The target is U20-hexatoxin-Hi1a, from spiders.

Target sequence: MYQFLIIVILAAFVNGAQEKTECQQHRERETRSRAPLPLRLIPECDENGEYKPLQCFKDSKFCACWDKTGQPMTEPKQGIKACECIVQRETVQKIRGLIGAFTPQCEEDGKYSKMQCHGSTGHCWCVEQVSGRNVTAPVRGRLEC

Starting minibinder sequence: MKEMVEGWIEYIFAREKEAARANLFLKELVLMLEPLAETEQERRDIKQLVKEAKERIEAMKRAEQ

Predicted structure:
């Protein structure tokens, strides 16, 4: 009886010691850190414990777009509102080896441009600016969005 | 100002062991420092320190390959 209780307690203890995600651990370290003013960035993590795309310096209002592994994909900039377009663009540019792959067009604030065009095919379509979800089918040539 | 900037650059490299992260913090530091430089000597000093820091980041990138 005591041997089963000890084993169950030890297993529960080991399971309860399950470490937080890399983003969550990084956030805890930065919360405790006394970083000098221009260098304070406390990472934001999503509900799955992965890095959120938009990461901001605490005191400067500069932000950057990060991938899910915590690698910055952009320089720090003011006025970034969304990162989905930027992350897609940088991911395609970083890993592509094929000519003619689609690269999304992003606004200065990081949202998708309302009209997207595939440069190789000459087709364009409208998207929702935050998500990049297609609103229209592709057509040859530009269109009004 | 030079000694302060050197200290902040060393703080970055002590904490950020990946080239992409070190580069982000270096660029943030430069953005915050540019409006504070009052003399041409300070601007030259910052420019030289940033150049040296970028060379360290390039070496980190090569080591990560």
């Amino acid at each position: 009886m005591y041997q089963f209780l000890i084993i169950v307690i030890l297993a529960a203890f080991v399971n309860g010691a399950q470490e937080k995600t890399e983003c969550q651990q990084h956030r805890e370290r930065e919360t405790r850190s006394r970083a000098p003013l221009p260098l304070r960035l406390i990472p934001e993590c999503d509900e799955n414990g992965e890095y959120k795309p938009l990461q901001c310096f605490k005191d400067s209002k500069f932000c950057a777009c990060w991938d899910k592994t915590g690698q910055p994909m952009t320089e720090p900039k003011q006025g970034i509102k969304a990162c989905e377009c930027i992350v897609q663009r940088e991911t395609v540019q970083k890993i592509r080896g094929l000519i003619g792959a689609f690269t999304p067009q992003c606004e200065e604030d990081g949202k998708y441009s309302k009209m997207q065009c595939h440069g190789s095919t000459g087709h364009c379509w409208c998207v929702e600016q935050v998500s990049g979800r297609n609103v229209t089918a592709p057509v040859r040539g530009r269109l009004e969005c | 100002m030079k000694e302060m900037v050197e200290g902040w650059i060393e703080y970055i490299f002590a904490r950020e062991k990946e080239a992409a992260r070190a580069n982000l913090f270096l660029k943030e530091l430069v953005l915050m420092l540019e409006p504070l430089a009052e003399t041409e000597q300070e601007r030259r000093d910052i420019k030289q320190l940033v150049k040296e820091a970028k060379e360290r980041i390039e070496a980190m990138k090569r080591a990560e390959q």

All structures and changes in binding described here are computed predictions, not experimental measurements.

## Variant 1: F25D

The starting design is the first template. Its Phe25, on helix 2, packs against the target's Leu39, Leu41 and Phe57, and F25D replaces it with aspartate.

The result is a large predicted loss, and the binder can no longer be placed reliably on the target. A short, charged side chain probably suits this hydrophobic patch poorly, since it must shed water without gaining a polar partner.

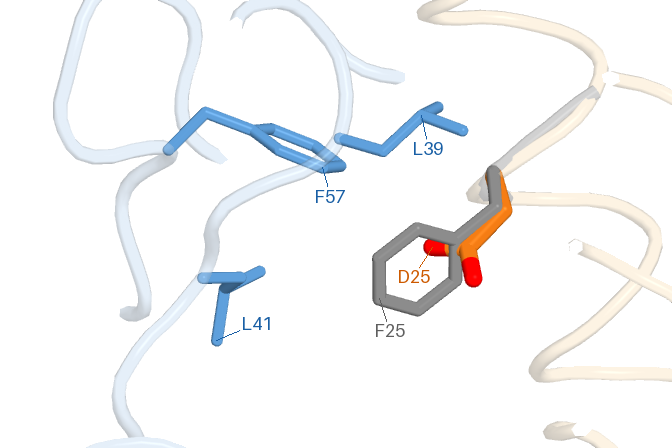
F25D laid onto the template's pose, with the old side chain in gray, the new one in orange and target residues Leu39, Leu41 and Phe57 in blue. Only one of the repeated predictions is pictured each time, with dashes for its possible hydrogen bonds; the text follows the consensus of the predictions, so the two can differ.

## Variant 2: F25I

F25I puts a branched aliphatic side chain in place of the same ring, which lies against the target's Leu39, Leu41 and Phe57.

Computed binding goes down sharply, with no dependable model of the complex. Hydrophobicity alone seems insufficient here: isoleucine may lack the reach and flat face needed to cover all three residues.

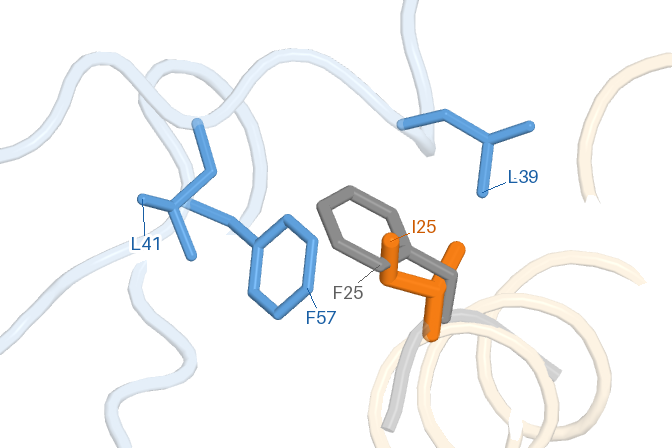
F25I overlaid on the template's pose, beside target residues Leu39, Leu41 and Phe57.

## Variant 3: F25A and K27R

F25A trims the ring facing the target's hydrophobic patch to a methyl group. K27R replaces binder Lys27, which rests on the target's Glu75 and Pro76 and forms a salt bridge with that glutamate.

The pair is predicted to be severely damaging, and the binder's placement becomes uncertain. Because arginine keeps the positive charge, the missing ring is the likelier cause, although the substitutions are not tested separately.

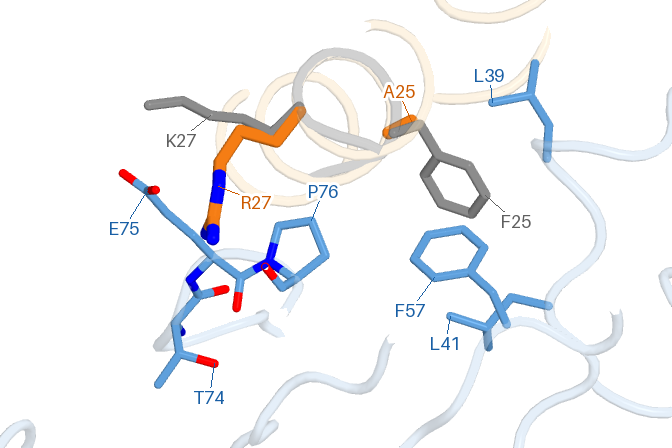
F25A and K27R on the template's pose, with target residues Leu39, Leu41, Phe57, Glu75 and Pro76.

## Variant 4: W8M and F25M

Two aromatic binder residues become methionine. Trp8, on helix 1, lies against the target's Pro36 and Pro38, while Phe25 covers the target's Leu39, Leu41 and Phe57.

A large predicted loss follows, leaving no trustworthy contacts to inspect. Flexible methionine may be a poor stand-in for the ring at position 25, but this variant alone cannot divide the blame.

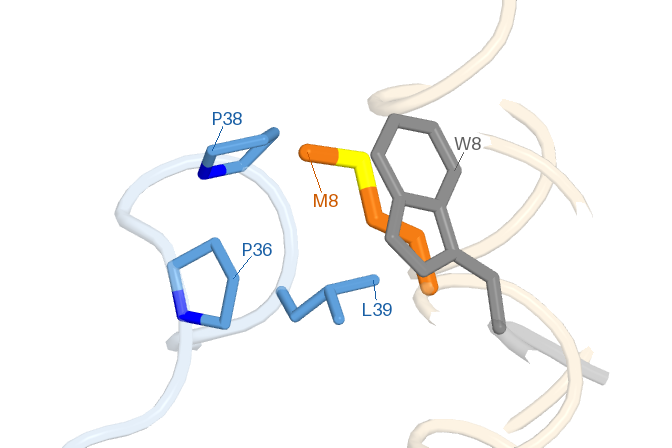
The W8M substitution near target residues Pro36, Pro38 and Leu39.

## Variant 5: K27S and M32H

K27S shortens the binder lysine that pairs with the target's Glu75 and touches Pro76. M32H replaces a helix 2 methionine that contacts the target's Pro38, Ser60 and Phe62.

Computed binding falls steeply, and no convincing bound arrangement emerges. The rigid histidine ring may fit badly where methionine could bend, or the lost salt bridge may contribute. The starting design remains the template.

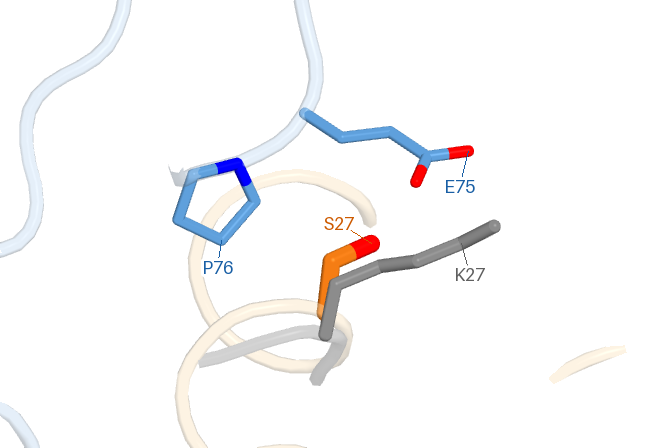
K27S placed on the template's pose, next to target residues Glu75 and Pro76.

## Variant 6: W8M

W8M now comes alone, removing the binder's indole ring from the target's Pro36 and Pro38.

The substitution is predicted to be advantageous, and this variant becomes the template. Met8 keeps only the contact with Pro36, so the contacts do not explain the gain; perhaps a slimmer side chain lets helix 1 settle more easily against the loop. The result also points to F25M as the likely problem in variant 4.

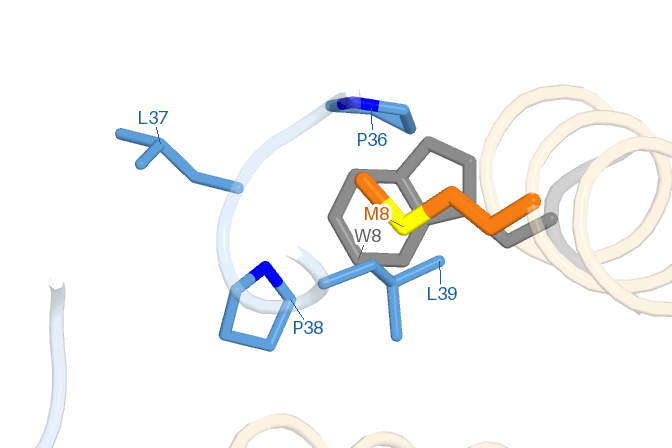
W8M alongside the target loop from Pro36 to Leu39.

## Variant 7: Y11R and R15P

Both substitutions fall on binder helix 1. Tyr11 leans on the target's Ala35 and Pro36, and Arg15 forms a salt bridge with the target's Glu30.

Together they bring a large predicted loss, and the complex cannot be modelled with confidence. Proline cannot keep the salt bridge and may distort the helix, while arginine at position 11 brings charge to a nonpolar contact. Either could be responsible.

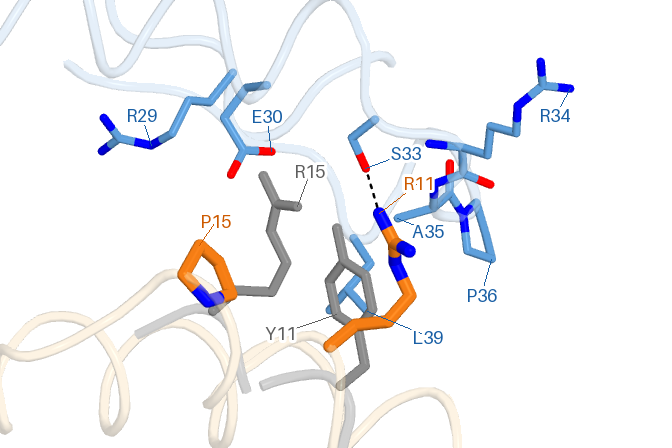
Y11R and R15P with nearby target residues, including Glu30, Ala35 and Pro36.

## Variant 8: E18I and L24M

Glu18, in the loop between binder helices 1 and 2, hydrogen bonds to the target's Gln71 and here becomes isoleucine. Binder Leu24, seated among the target's Phe57, Trp66, Pro72 and Pro76, becomes methionine.

Computed binding goes down. Met24 reaches the same four residues, whereas Ile18 only grazes Gln71. The missing hydrogen bond is a plausible cause, though a cost from the more flexible methionine cannot be excluded.

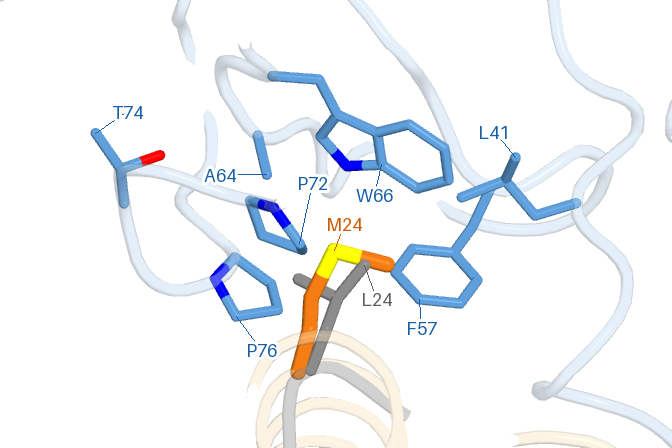
L24M among target residues including Phe57, Trp66, Pro72 and Pro76.

## Variant 9: E18T

E18T exchanges the loop glutamate that bonds to the target's Gln71 for a shorter, neutral residue.

This gives a predicted gain, and E18T joins W8M in the template. Thr18 retains a hydrogen bond to Gln71 and also packs against it. With a hydroxyl and a methyl group close to the backbone, threonine probably supplies both interactions at little cost in flexibility.

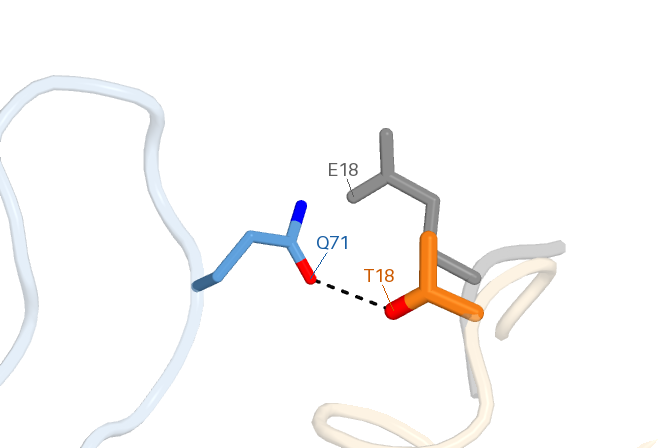
E18T beside the target's Gln71.

## Variant 10: I12Y

Binder Ile12, on helix 1, touches the target's Leu39. I12Y introduces a longer, aromatic side chain there.

The change is predicted to be highly damaging and yields no reliable docked structure. Tyrosine may be too bulky for this spot, crowding a target leucine that the binder's Phe25 also uses.

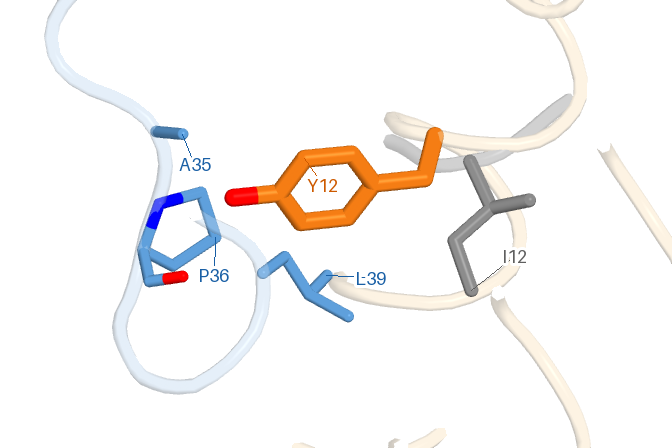
I12Y superimposed on the template's pose, near target residues Ala35, Pro36 and Leu39.

## Variant 11: L24A

L24A cuts back the helix 2 leucine that sits among the target's Phe57, Trp66, Pro72 and Pro76.

Computed binding drops far below that of the template, and the binder has no well-defined position. Alanine most likely leaves this hydrophobic pocket unfilled, giving up packing against several rings at once.

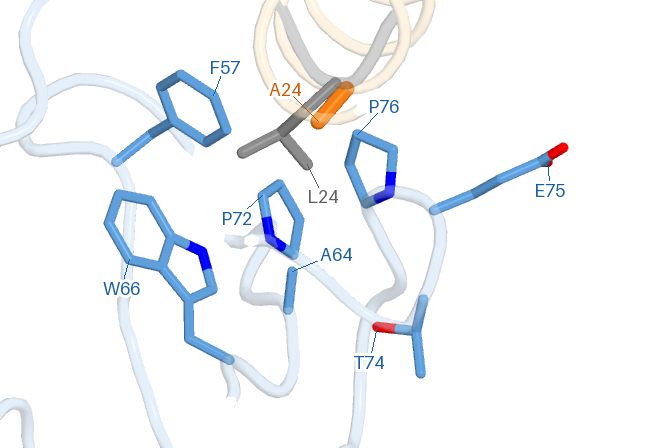
L24A on the template's pose, with target residues including Phe57, Trp66, Pro72 and Pro76.

## Variant 12: E28N and M32Q

Two helix 2 residues become amides. Binder Glu28 contacts the target's Phe57 and Phe62 and hydrogen bonds to Ser60, while binder Met32 touches the target's Pro38, Ser60 and Phe62.

Computed binding goes up, and both substitutions enter the template. Asn28 hydrogen bonds to the backbone of the target's Pro38 and packs against Phe57 and Pro76; Gln32 retains only Pro38. Elsewhere, the binder's Met8 and Tyr11 now reach the target's Leu39, and binder Arg15 bonds to that leucine's backbone. Binder Tyr11 leaves the target's Pro36, and binder Arg21 loses a hydrogen bond to the target's Tyr51.

The binder seems to settle more closely around Pro38 and Leu39, though neither substitution can be credited alone.

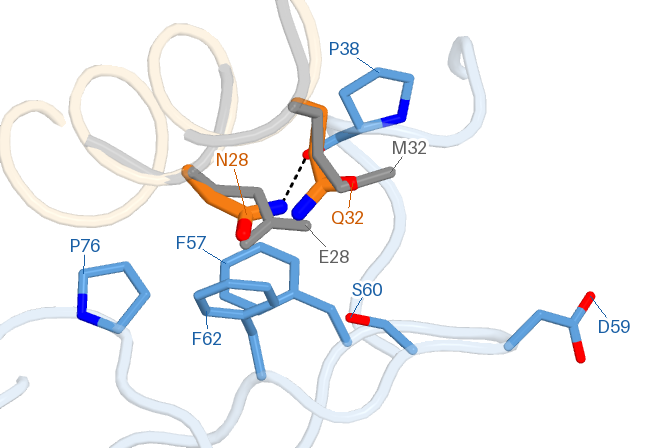
E28N and M32Q with target residues including Pro38, Phe57, Ser60, Phe62 and Pro76.

## Variant 13: L24F

L24F places an aromatic ring where the binder's leucine meets the target's Phe57, Trp66, Pro72 and Pro76.

It is predicted to be tolerated, with no clear change, so the template keeps leucine. Phe24 holds those contacts and adds the target's Leu41 and Ala64. Binder Gln32 gains the target's Phe62, while binder Tyr11 loses a hydrogen bond to the target's Ser33. The pocket apparently has room for a ring, but leucine may already fill it well enough.

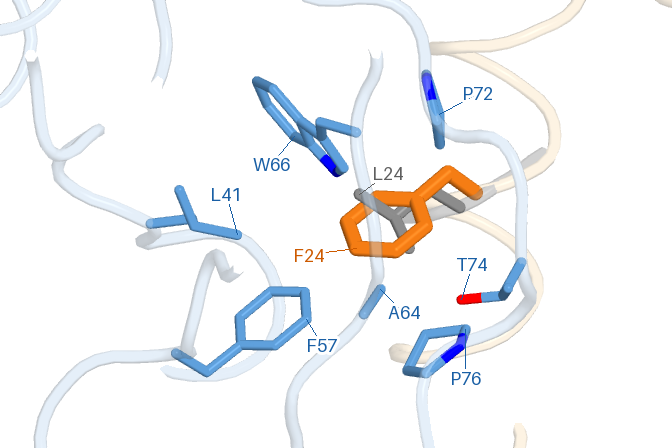
L24F surrounded by target residues including Leu41, Phe57, Ala64 and Trp66.

## Variant 14: K27S

K27S by itself removes the binder lysine that lies along the target's Glu75 and Pro76 and forms a salt bridge with the former.

Computed binding is essentially unchanged, and the template stays as it is. Ser27 still touches Pro76, and both it and the binder's Asn23 hydrogen bond to Glu75, which may compensate for the salt bridge. M32H therefore looks the likelier culprit in variant 5, although the template has changed since then.

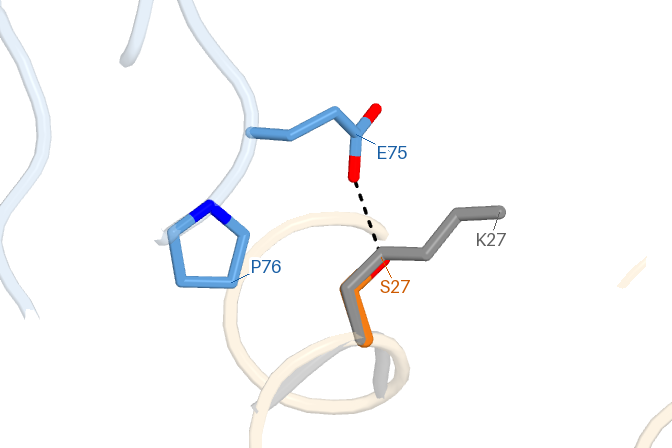
K27S facing the target's Glu75 and Pro76.

## Variant 15: T18N

Binder Thr18 both packs against and hydrogen bonds to the target's Gln71. T18N substitutes another small polar residue.

The outcome is a predicted loss. Asn18 makes only marginal contact with Gln71. The binder regains its Tyr11 contact with the target's Pro36 and its Arg21 bond to the target's Tyr51, but loses hydrogen bonds to the target's Ser33 and Leu39 backbone. Polarity alone appears insufficient at position 18; the geometry probably has to suit Gln71 too.

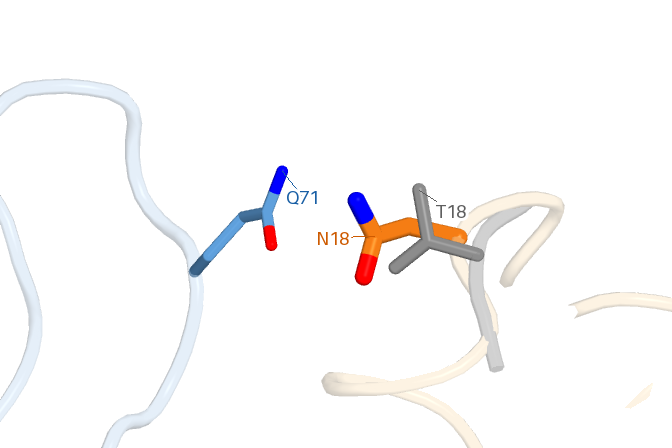
T18N next to the target's Gln71.

## Variant 16: R21T and F25M

Binder Arg21 rests on the target's Trp66 and Pro72, bonds to the Gly70 backbone and sits near the like-charged Arg29. It becomes threonine, while F25M replaces the ring covering the target's Leu39, Leu41 and Phe57.

The combination is predicted to be damaging. Thr21 keeps only Pro72 and Met25 misses Leu41, although binder Tyr11 picks up the target's Pro36. Any relief of charge repulsion seems outweighed by the lost interactions, with each substitution's share unresolved.

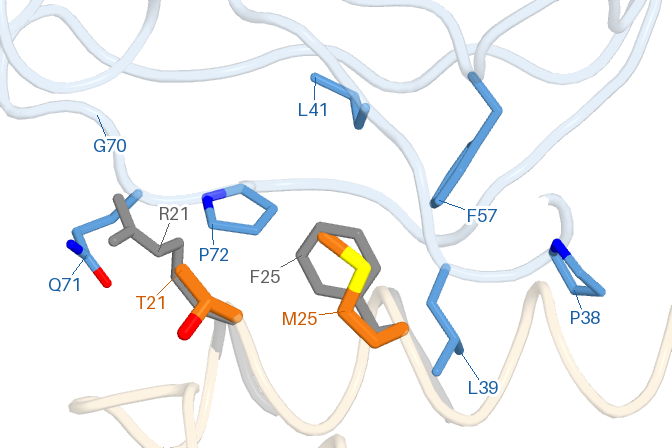
R21T and F25M with target residues including Leu39, Leu41, Phe57, Gly70 and Pro72.

## Variant 17: K27G

K27G removes the whole side chain of the binder lysine that engages the target's Glu75 and Pro76.

Computed binding goes down. Gly27 scarcely reaches Pro76, and although binder Asn23 gains a hydrogen bond to Glu75, binder Tyr11 loses its bond to the target's Ser33. Unlike serine, glycine offers Glu75 no side-chain partner, and it may also loosen helix 2.

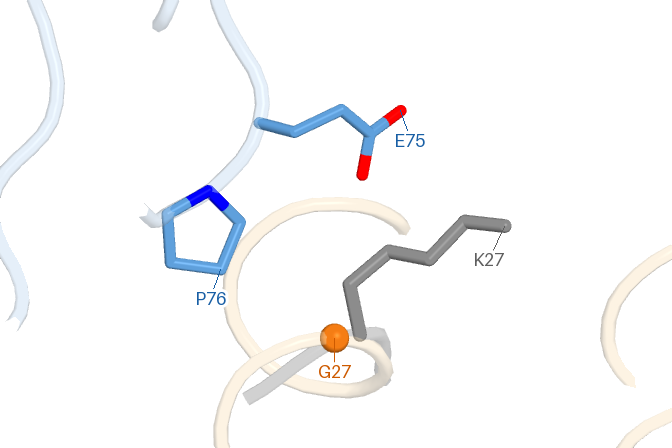
K27G opposite target residues Glu75 and Pro76.

## The resulting design

The best design overall is variant 12, which carries W8M, E18T, E28N and M32Q and shows a large predicted gain over the start. Its interface is modelled with confidence.

Final sequence: MKEMVEGMIEYIFAREKTAARANLFLKNLVLQLEPLAETEQERRDIKQLVKEAKERIEAMKRAEQ

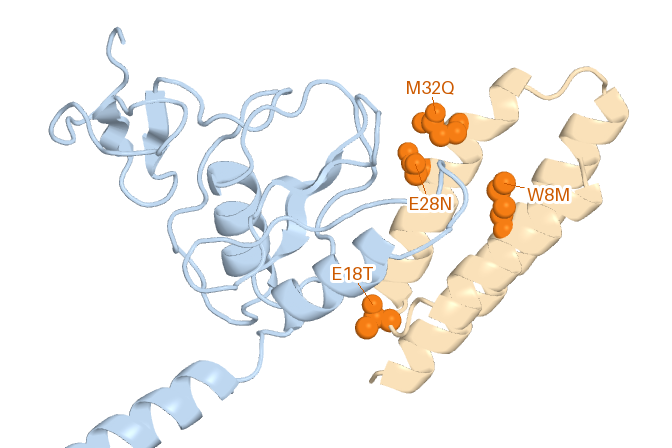
The whole final complex, with the target in pale blue, the binder in pale orange and side chains that differ from the start as orange spheres.

## What the target wants from a binder

The predictions favor two hydrophobic anchors on binder helix 2. Position 25 does best with phenylalanine, which spans the target's Leu39, Leu41 and Phe57. Position 24 needs a sizeable nonpolar side chain, leucine or phenylalanine, in the target pocket formed by Phe57, Trp66, Pro72 and Pro76.

On helix 1, the favored arrangement gathers the binder's Met8, Tyr11 and Ile12 around the target's Leu39, with binder Arg15 pairing with the target's Glu30. At the edges, the predictions prefer polar residues of suitable shape: threonine at 18 for the target's Gln71, lysine or serine at 27 for its Glu75, and asparagine at 28 together with glutamine at 32 beside its Pro38.

For predicted binding, the changes to avoid are replacing the binder's Phe25, shrinking position 24 to alanine, and placing tyrosine at 12, asparagine at 18 or glycine at 27. Y11R, R15P, E18I, R21T and M32H are also suspect, though each appears only alongside another substitution.